# Reading an antibody interface with a Bremerella protein

The target is a carboxypeptidase-like regulatory domain-containing protein from an unclassified Bremerella, possibly just one domain of it.

Target sequence: MIRFTLLLTFALCVGCSNSMPSNVADVSGMVTVDGKPAPGAMVSFSPTGEGRTSFGLTDDTGHYRLVYTNEVPGALIGDHDVSINNTPPPGKPKPSVLVPAKFTQTGKLSAKVVPGEVNEINFALKSK

Starting antibody Fv: VH: QVQLVQSGAEVKKPGASVKVSCKASGYNSTDYNMHWVRQAPGQGLEWMGEITGAYSLKNYNEKFKSRVTMTRDTSTSTVYMELSSLRSEDTAVYYCARQNDNSALDLWGQGTTVTVSS VL: DIQMTQSPSSLSASVGDRVTITCRASQGIYKKLAWYQQKPGKAPKLLIYSASSLETGVPSRFSGSGSGTDFTFTISSLQPEDIATYYCQQVRQPPHTFGQGTKLEIK

Predicted structure:
């Protein structure tokens, strides 16, 4: 009789290597302009303190999820400058709902990322 | 060894395009943003733009936005910068540089000299 | 766009002197400022990030201070190998603009 306990132990240890860093929390949300979803927008969360900027790209429903590194979702815990940019993706048509240019600059939008649960942070923007 | 190696010098005529490559080695290139910075002879450093590690999103300096394209080939760990409709004032050394976790440029390529002359 | 005004544009000093270079941002950038050294014919080299944090392998005679809009770079005792042009860069937001540079020469 062969015991499989060693294989289970290896599988559990390997799975642990993908956990989120303790100073990073998951962030998602919606971007709308005058109540309409804004697809194809780059959402940037730049810490006001030290650390890496996180980015998210809104989908066709205006939903984004931030990425801290290629394999780690989220953003650093703390206060962030937020900017939202209409970055044209290669080979895709220009979106019909565009984020107003004033939100591409820092100082217009901010957010606070808190530890623990997934942060839902929405941006309901006005064109005027 | 952690390094950025750029393609060789280019001589171009006005109106042509140039595509400069920047190959990263010794680290996971998709974890970091790559920036392009140019320096005309006897002049200071000029930020041209960046391409993000995640999603390959681009931020271009407005001065170059209509003429510059930055791309990433993740399979070769290489970033490209293409500048079109070249003018004599585009004569410069073009650097790629990696952004670290504190948004500073901690690793630089050796530079690529682009000469635009009739 | 955030403009970076660097002062002075050139400077001559003797070995052993304390050298000070300033950089002013047109709007607040917290501590999101980097300092670079560039020797002739070479790529720039990062010295200081986050306004005051010394990059690994950089001699302790180099230092930086400031936050908001006003920043200072200091060489406590100038060495002959410090002949270079020095640049500040704001890294709060794109475009990540550089100061115009300070050319440092030894008398």

The site combines a strand surface (including M42, F55, D81 and N85) with loops at T48–T53, V67–N70, T87 and Q105–G107. Target residues have no prefix, while H: and L: mark the antibody's heavy and light chains, each numbered sequentially.

All structures and binding effects here are computed, not measured. Each trial mutates the baseline, the best design so far, and is compared with it. Mutations carry forward only where stated.

## CDR-H3 and the light-chain loops

Trial 1. H:N102 hydrogen-bonds to the G51 backbone, while L:Y30 rests against T48 and D81 and hydrogen-bonds to D81. What does H:N102S + L:Y30T do?

Prediction: binding is greatly reduced. Both shorter side chains only graze the target, and both hydrogen bonds disappear. Lost reach is the likely cause, though this trial cannot divide the blame.

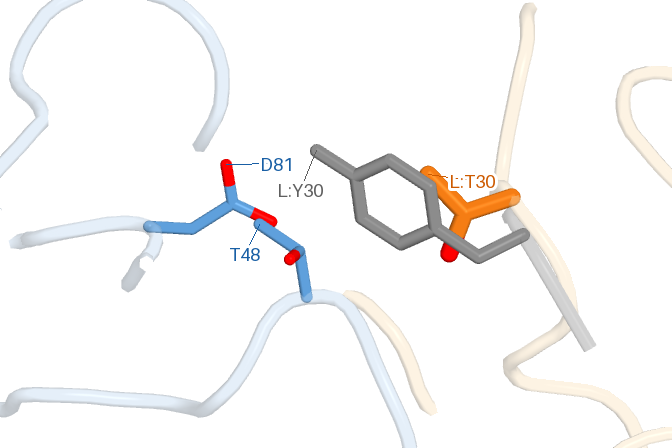
L:Y30T near T48 and D81, with the old side chain gray, the new one orange and target residues blue. Each close-up shows one of several predicted models, with close polar atoms joined by dashes; the text follows the consensus of the predictions, so the two can differ.

Trial 2. L:Q93 hydrogen-bonds to Q105 and T106. How does nonpolar L:Q93M fare?

Prediction: binding is unchanged. Methionine lies against both residues and L:R92 gains contact with T106, so packing may offset the lost bonds.

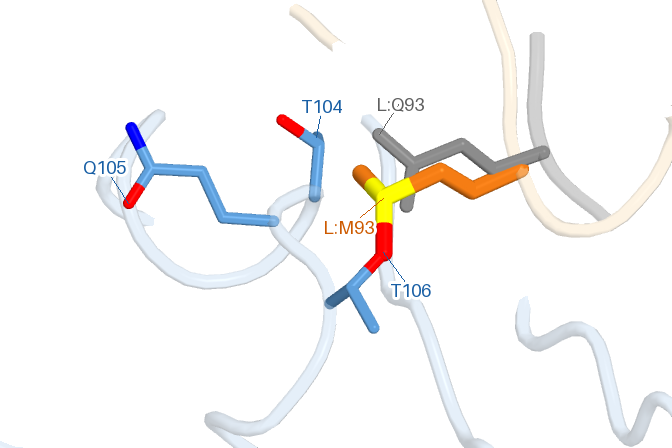
L:Q93M with T104, Q105 and T106.

## The heavy-chain loops and the edge at E50

Trial 3. H:Y32 brushes R52, and H:A54 brushes V67 and N70. What follows from H:Y32H + H:A54V?

Prediction: binding is improved, and the pair enters the baseline. Histidine makes no lasting target contact and valine still touches only lightly. The contacts do not explain the gain, and neither mutation can be credited alone.

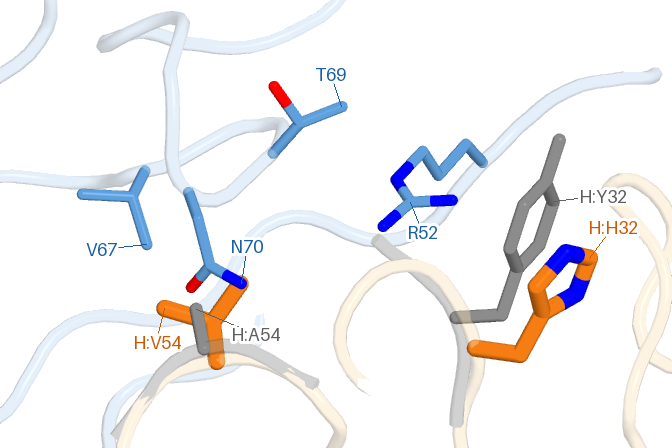
H:A54V and H:Y32H with R52, V67, T69 and N70.

Trial 4. H:N102 still bonds to the G51 backbone. What about H:N102S by itself?

Prediction: the mutation is neutral. Serine hydrogen-bonds to E50 instead, apparently a fair exchange, although L:S50 loses contact with E50. This points to L:Y30T as the main liability in trial 1, allowing for the different baseline.

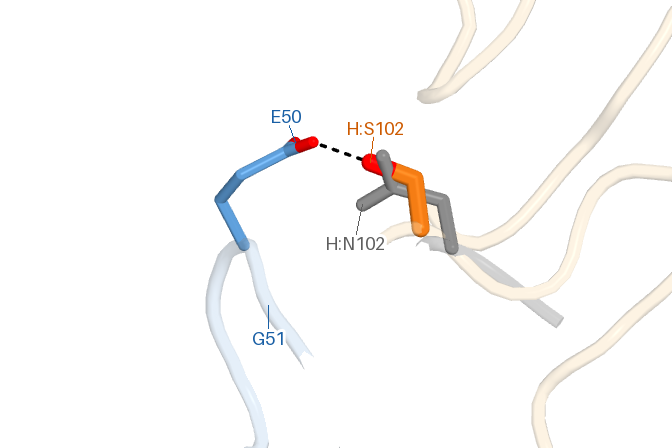
H:N102S with E50 and G51.

Trial 5. H:D101 holds R52 through a salt bridge, packing and a backbone-to-backbone hydrogen bond, while L:S50 sits against E50. Where does H:D101Y + L:S50T land?

Prediction: it comes out behind. Threonine still meets E50, and tyrosine keeps the packing and backbone bond. The likely cost is losing the salt bridge with no new contact in return.

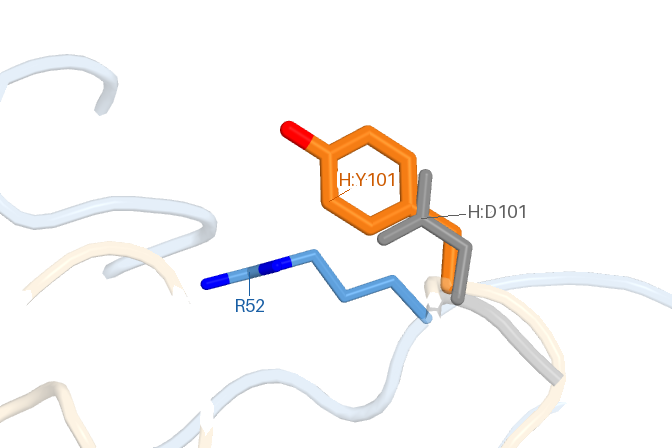
H:D101Y beside R52.

Trial 6. H:D31 also hydrogen-bonds to R52, through its backbone. What happens when it changes alongside H:D101, in H:D31A + H:D101W?

Prediction: binding stays about the same. Both backbone bonds survive, but the pose shifts and H:T30 loses its bonds to N70. Tryptophan spreads across N18–M20, R52, Y68 and T69 and bonds to the N18 backbone, which may make up for the missing salt bridge.

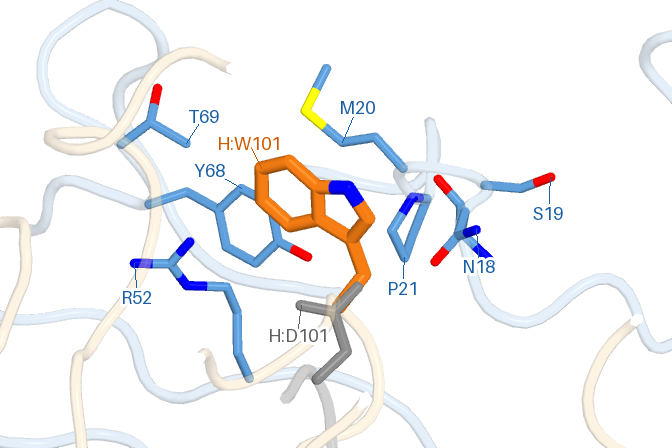
H:D101W with N18–P21, R52, Y68 and T69.

Trial 7. H:V54 lightly touches V67 and N70, and L:S50 adjoins E50. What is the effect of H:V54I + L:S50N?

Prediction: the pair is neutral. Isoleucine nestles against V67, T69 and N70, and asparagine hydrogen-bonds to E50. However, H:T30 again lets go of N70, so gains and losses may cancel.

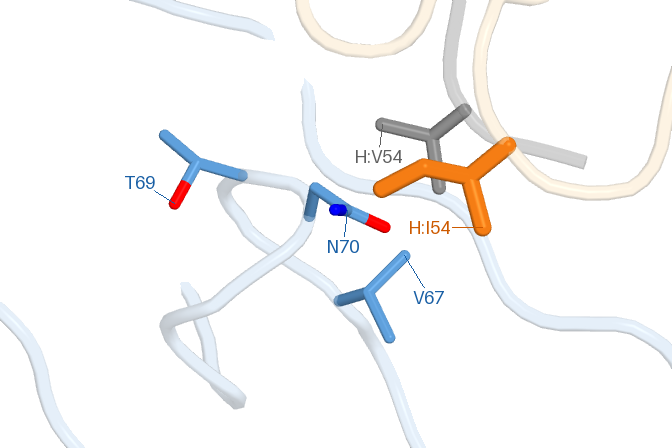
H:V54I with V67, T69 and N70.

Trial 8. H:L57 leans on M42 and T87, and L:S50 on E50. How does H:L57V + L:S50T compare?

Prediction: binding is essentially unchanged. Both replacements keep those contacts. Since L:S50T is tolerated here, H:D101Y becomes the likelier cause of the loss in trial 5.

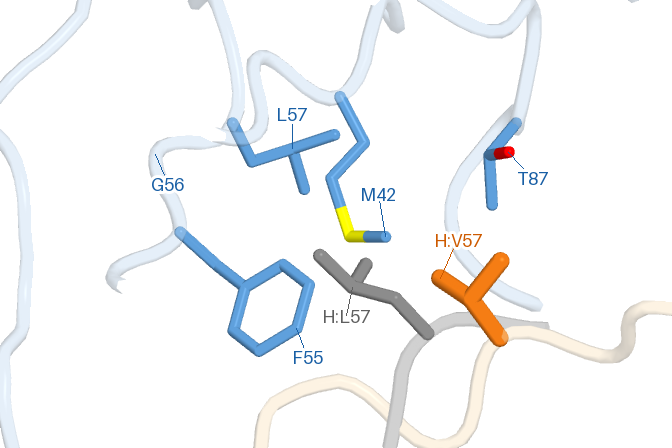
H:L57V with M42, F55, G56, L57 and T87.

Trial 9. H:S103 has no persistent contact with the target. What does H:S103H do?

Prediction: it is beneficial and joins the baseline. Histidine hydrogen-bonds to the G51 backbone and lies against R52, while H:V54 gains contact with F55. The longer, polar ring probably bridges a gap that serine cannot.

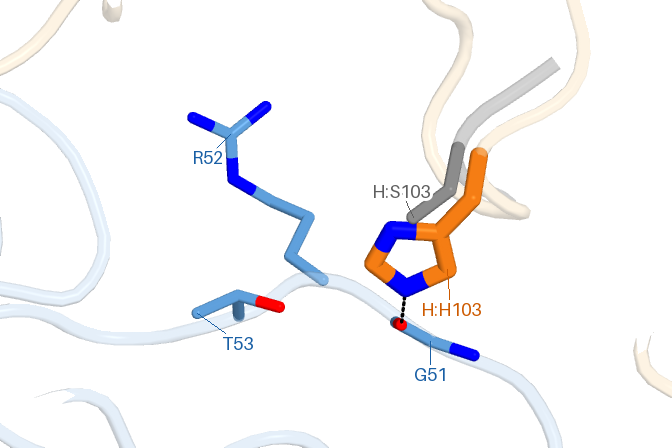
H:S103H with G51, R52 and T53.

## Charged side chains around the site

Trial 10. L:K32 hydrogen-bonds to the backbones of P47 and G49 and lies along T48. L:K32R keeps the charge, so what happens?

Prediction: binding is weaker. Arginine retains those bonds and adds another to S46, but loses the packing against T48. Its broad, flat tip may fit this turn less well than lysine's compact amine.

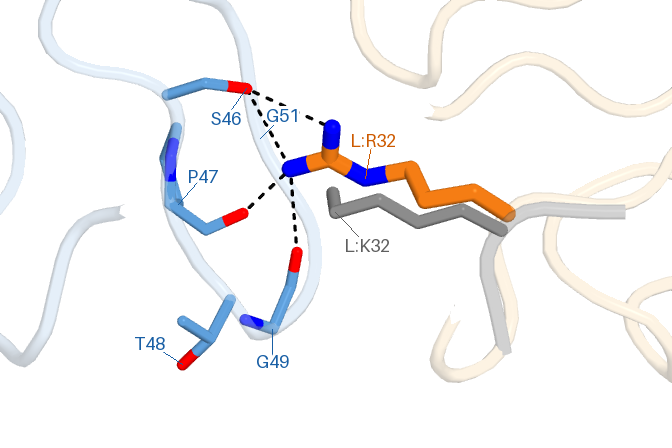
L:K32R with S46–G49 and G51.

Trial 11. In this baseline, H:K58 only skims P90. How does the charge reversal H:K58E fare?

Prediction: binding is unchanged. Glutamate skims P90 too, suggesting that this side chain is too peripheral for its charge to matter.

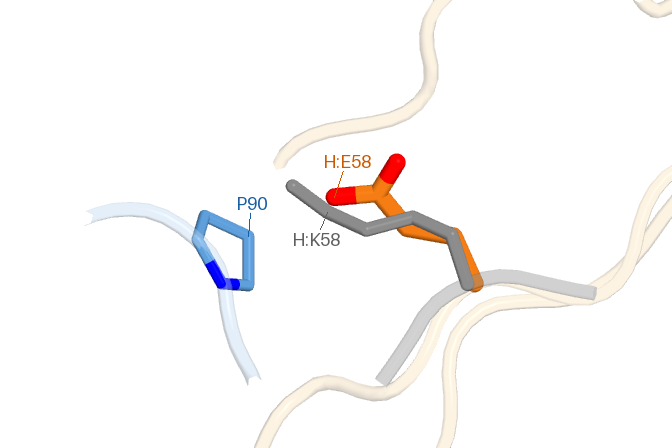
H:K58E near P90.

Trial 12. L:S50 now hydrogen-bonds to E50, and L:R92 forms a salt bridge with D81. What comes of L:S50R + L:R92Y?

Prediction: the pair is expected to hurt. The new arginine contacts G49 and E50 without forming a salt bridge. Tyrosine hydrogen-bonds to D81 and touches T106, but the charge pair is gone and L:Y30 loses D81. Disruption around D81 is a plausible cause, though neither mutation is isolated.

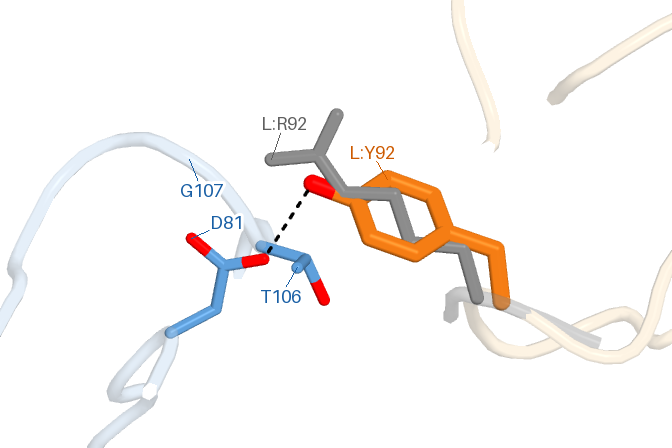
L:R92Y with D81, T106 and G107.

Trial 13. H:D101 pairs with R52, and L:K32 grips P47–G49. What does H:D101Y + L:K32R do?

Prediction: binding is much weaker. The R52 salt bridge disappears, and arginine bonds to S46 and P47 but loses T48 and G49. The drop exceeds that of L:K32R alone, suggesting that the two costs accumulate.

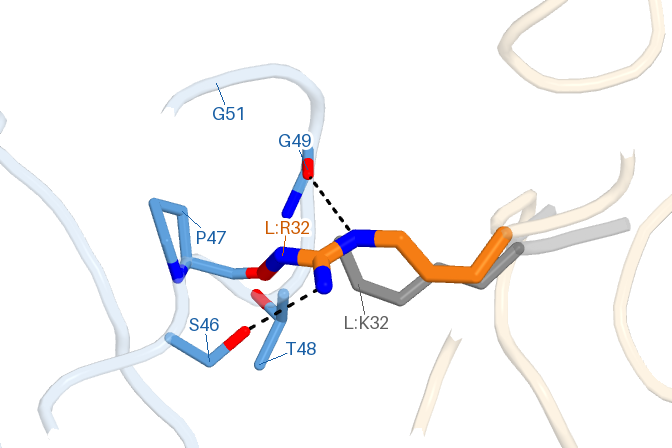
L:K32R with S46–G49 and G51.

## CDR-H2 and CDR-H3

Trial 14. H:L57 rests on M42 and T87. What about H:L57V alone?

Prediction: the mutation is neutral. Valine keeps M42 and gives up T87, so leucine's extra reach seems to contribute little.

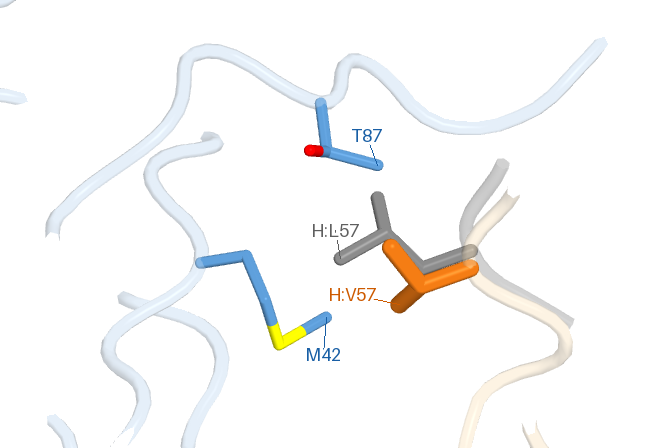
H:L57V with M42 and T87.

Trial 15. From the same leucine against M42 and T87, where does H:L57W lead?

Prediction: binding is stronger, and the mutation enters the baseline. Tryptophan keeps both contacts and extends to F55 and N85, while L:R92 and L:Q93 gain bonds to T106. The broad ring probably covers strand surface that neither leucine nor valine can span.

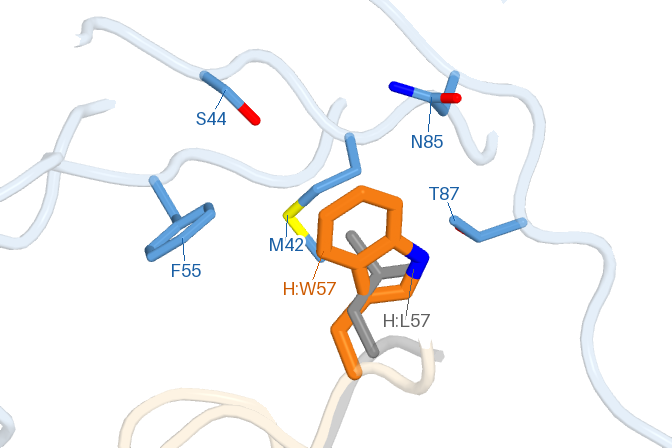
H:L57W with M42, S44, F55, N85 and T87.

Trial 16. H:G53 just reaches N70, while L:R92 pairs with D81 and bonds to T106. How does H:G53Y + L:R92S fare?

Prediction: it is deleterious. Tyrosine contacts F55, Y68 and T69 and bonds to the V67 and Y68 backbones, but H:V54 loses T69 and serine makes no stable target contact. As in trial 12, losing the D81 salt bridge is a suspect, although replacing glycine may also strain the loop.

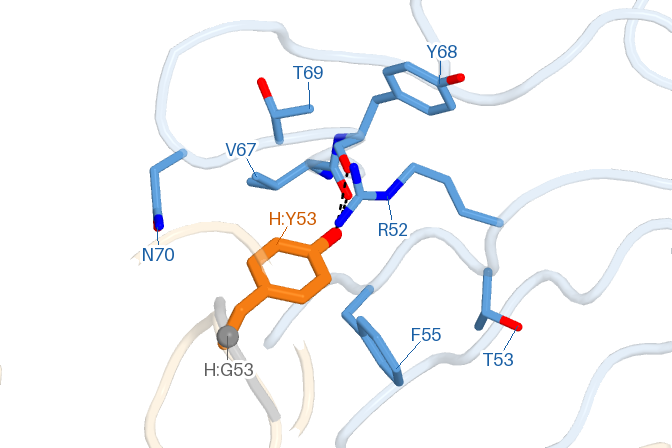
H:G53Y with R52, T53, F55 and V67–N70.

Trial 17. H:N102 sits against E50 and bonds to the G51 backbone. What does H:N102E do?

Prediction: binding is about the same. Glutamate keeps both interactions despite the like charge nearby, although L:S50 loses E50. The retained bond may help explain this tolerance.

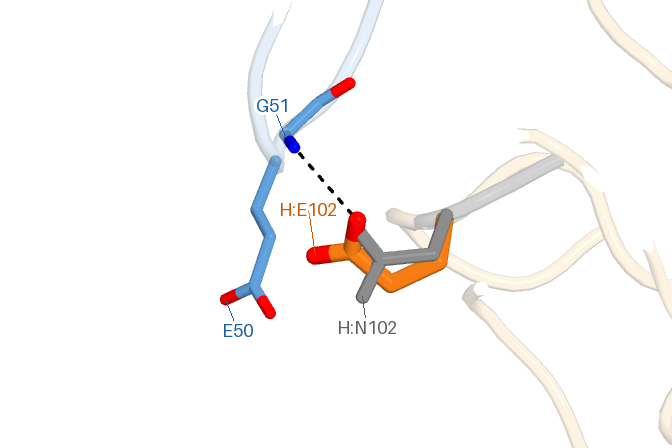
H:N102E with E50 and G51.

## The resulting interface

The best design carries H:Y32H + H:A54V + H:L57W + H:S103H. Its predicted binding is far stronger than the starting design's, and its interface is modelled with confidence.

Final sequence: VH: QVQLVQSGAEVKKPGASVKVSCKASGYNSTDHNMHWVRQAPGQGLEWMGEITGVYSWKNYNEKFKSRVTMTRDTSTSTVYMELSSLRSEDTAVYYCARQNDNHALDLWGQGTTVTVSS VL: DIQMTQSPSSLSASVGDRVTITCRASQGIYKKLAWYQQKPGKAPKLLIYSASSLETGVPSRFSGSGSGTDFTFTISSLQPEDIATYYCQQVRQPPHTFGQGTKLEIK

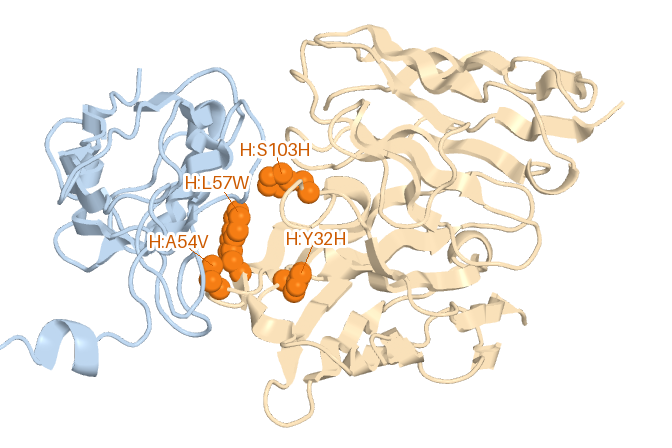
The whole final complex, with the target pale blue, the binder pale orange and side chains that differ from the start as orange spheres.

## What the predictions favor

On the strand surface, the predictions favor broad hydrophobic cover: tryptophan at H:57 over M42, F55, N85 and T87, with H:Y55 alongside. Valine at H:54 meets F55, V67 and T69, though its benefit is seen only together with H:Y32H.

Along P47–R52, they favor polar side chains that reach the target's backbone: histidine at H:103 and lysine at L:32. Aspartate at H:101 complements R52, and tryptophan there only breaks even, in a shifted pose alongside H:D31A. At D81, they favor keeping tyrosine at L:30 and arginine at L:92, an inference from paired mutations.

H:58, H:102 and L:93 tolerate the single substitutions tried, and L:50 appears to accept small polar residues. The changes to avoid are arginine at L:32 and, less certainly, shortening L:Y30 or giving up either salt bridge without compensation. Extra contacts alone do not guarantee better predicted binding, especially when existing ones are lost.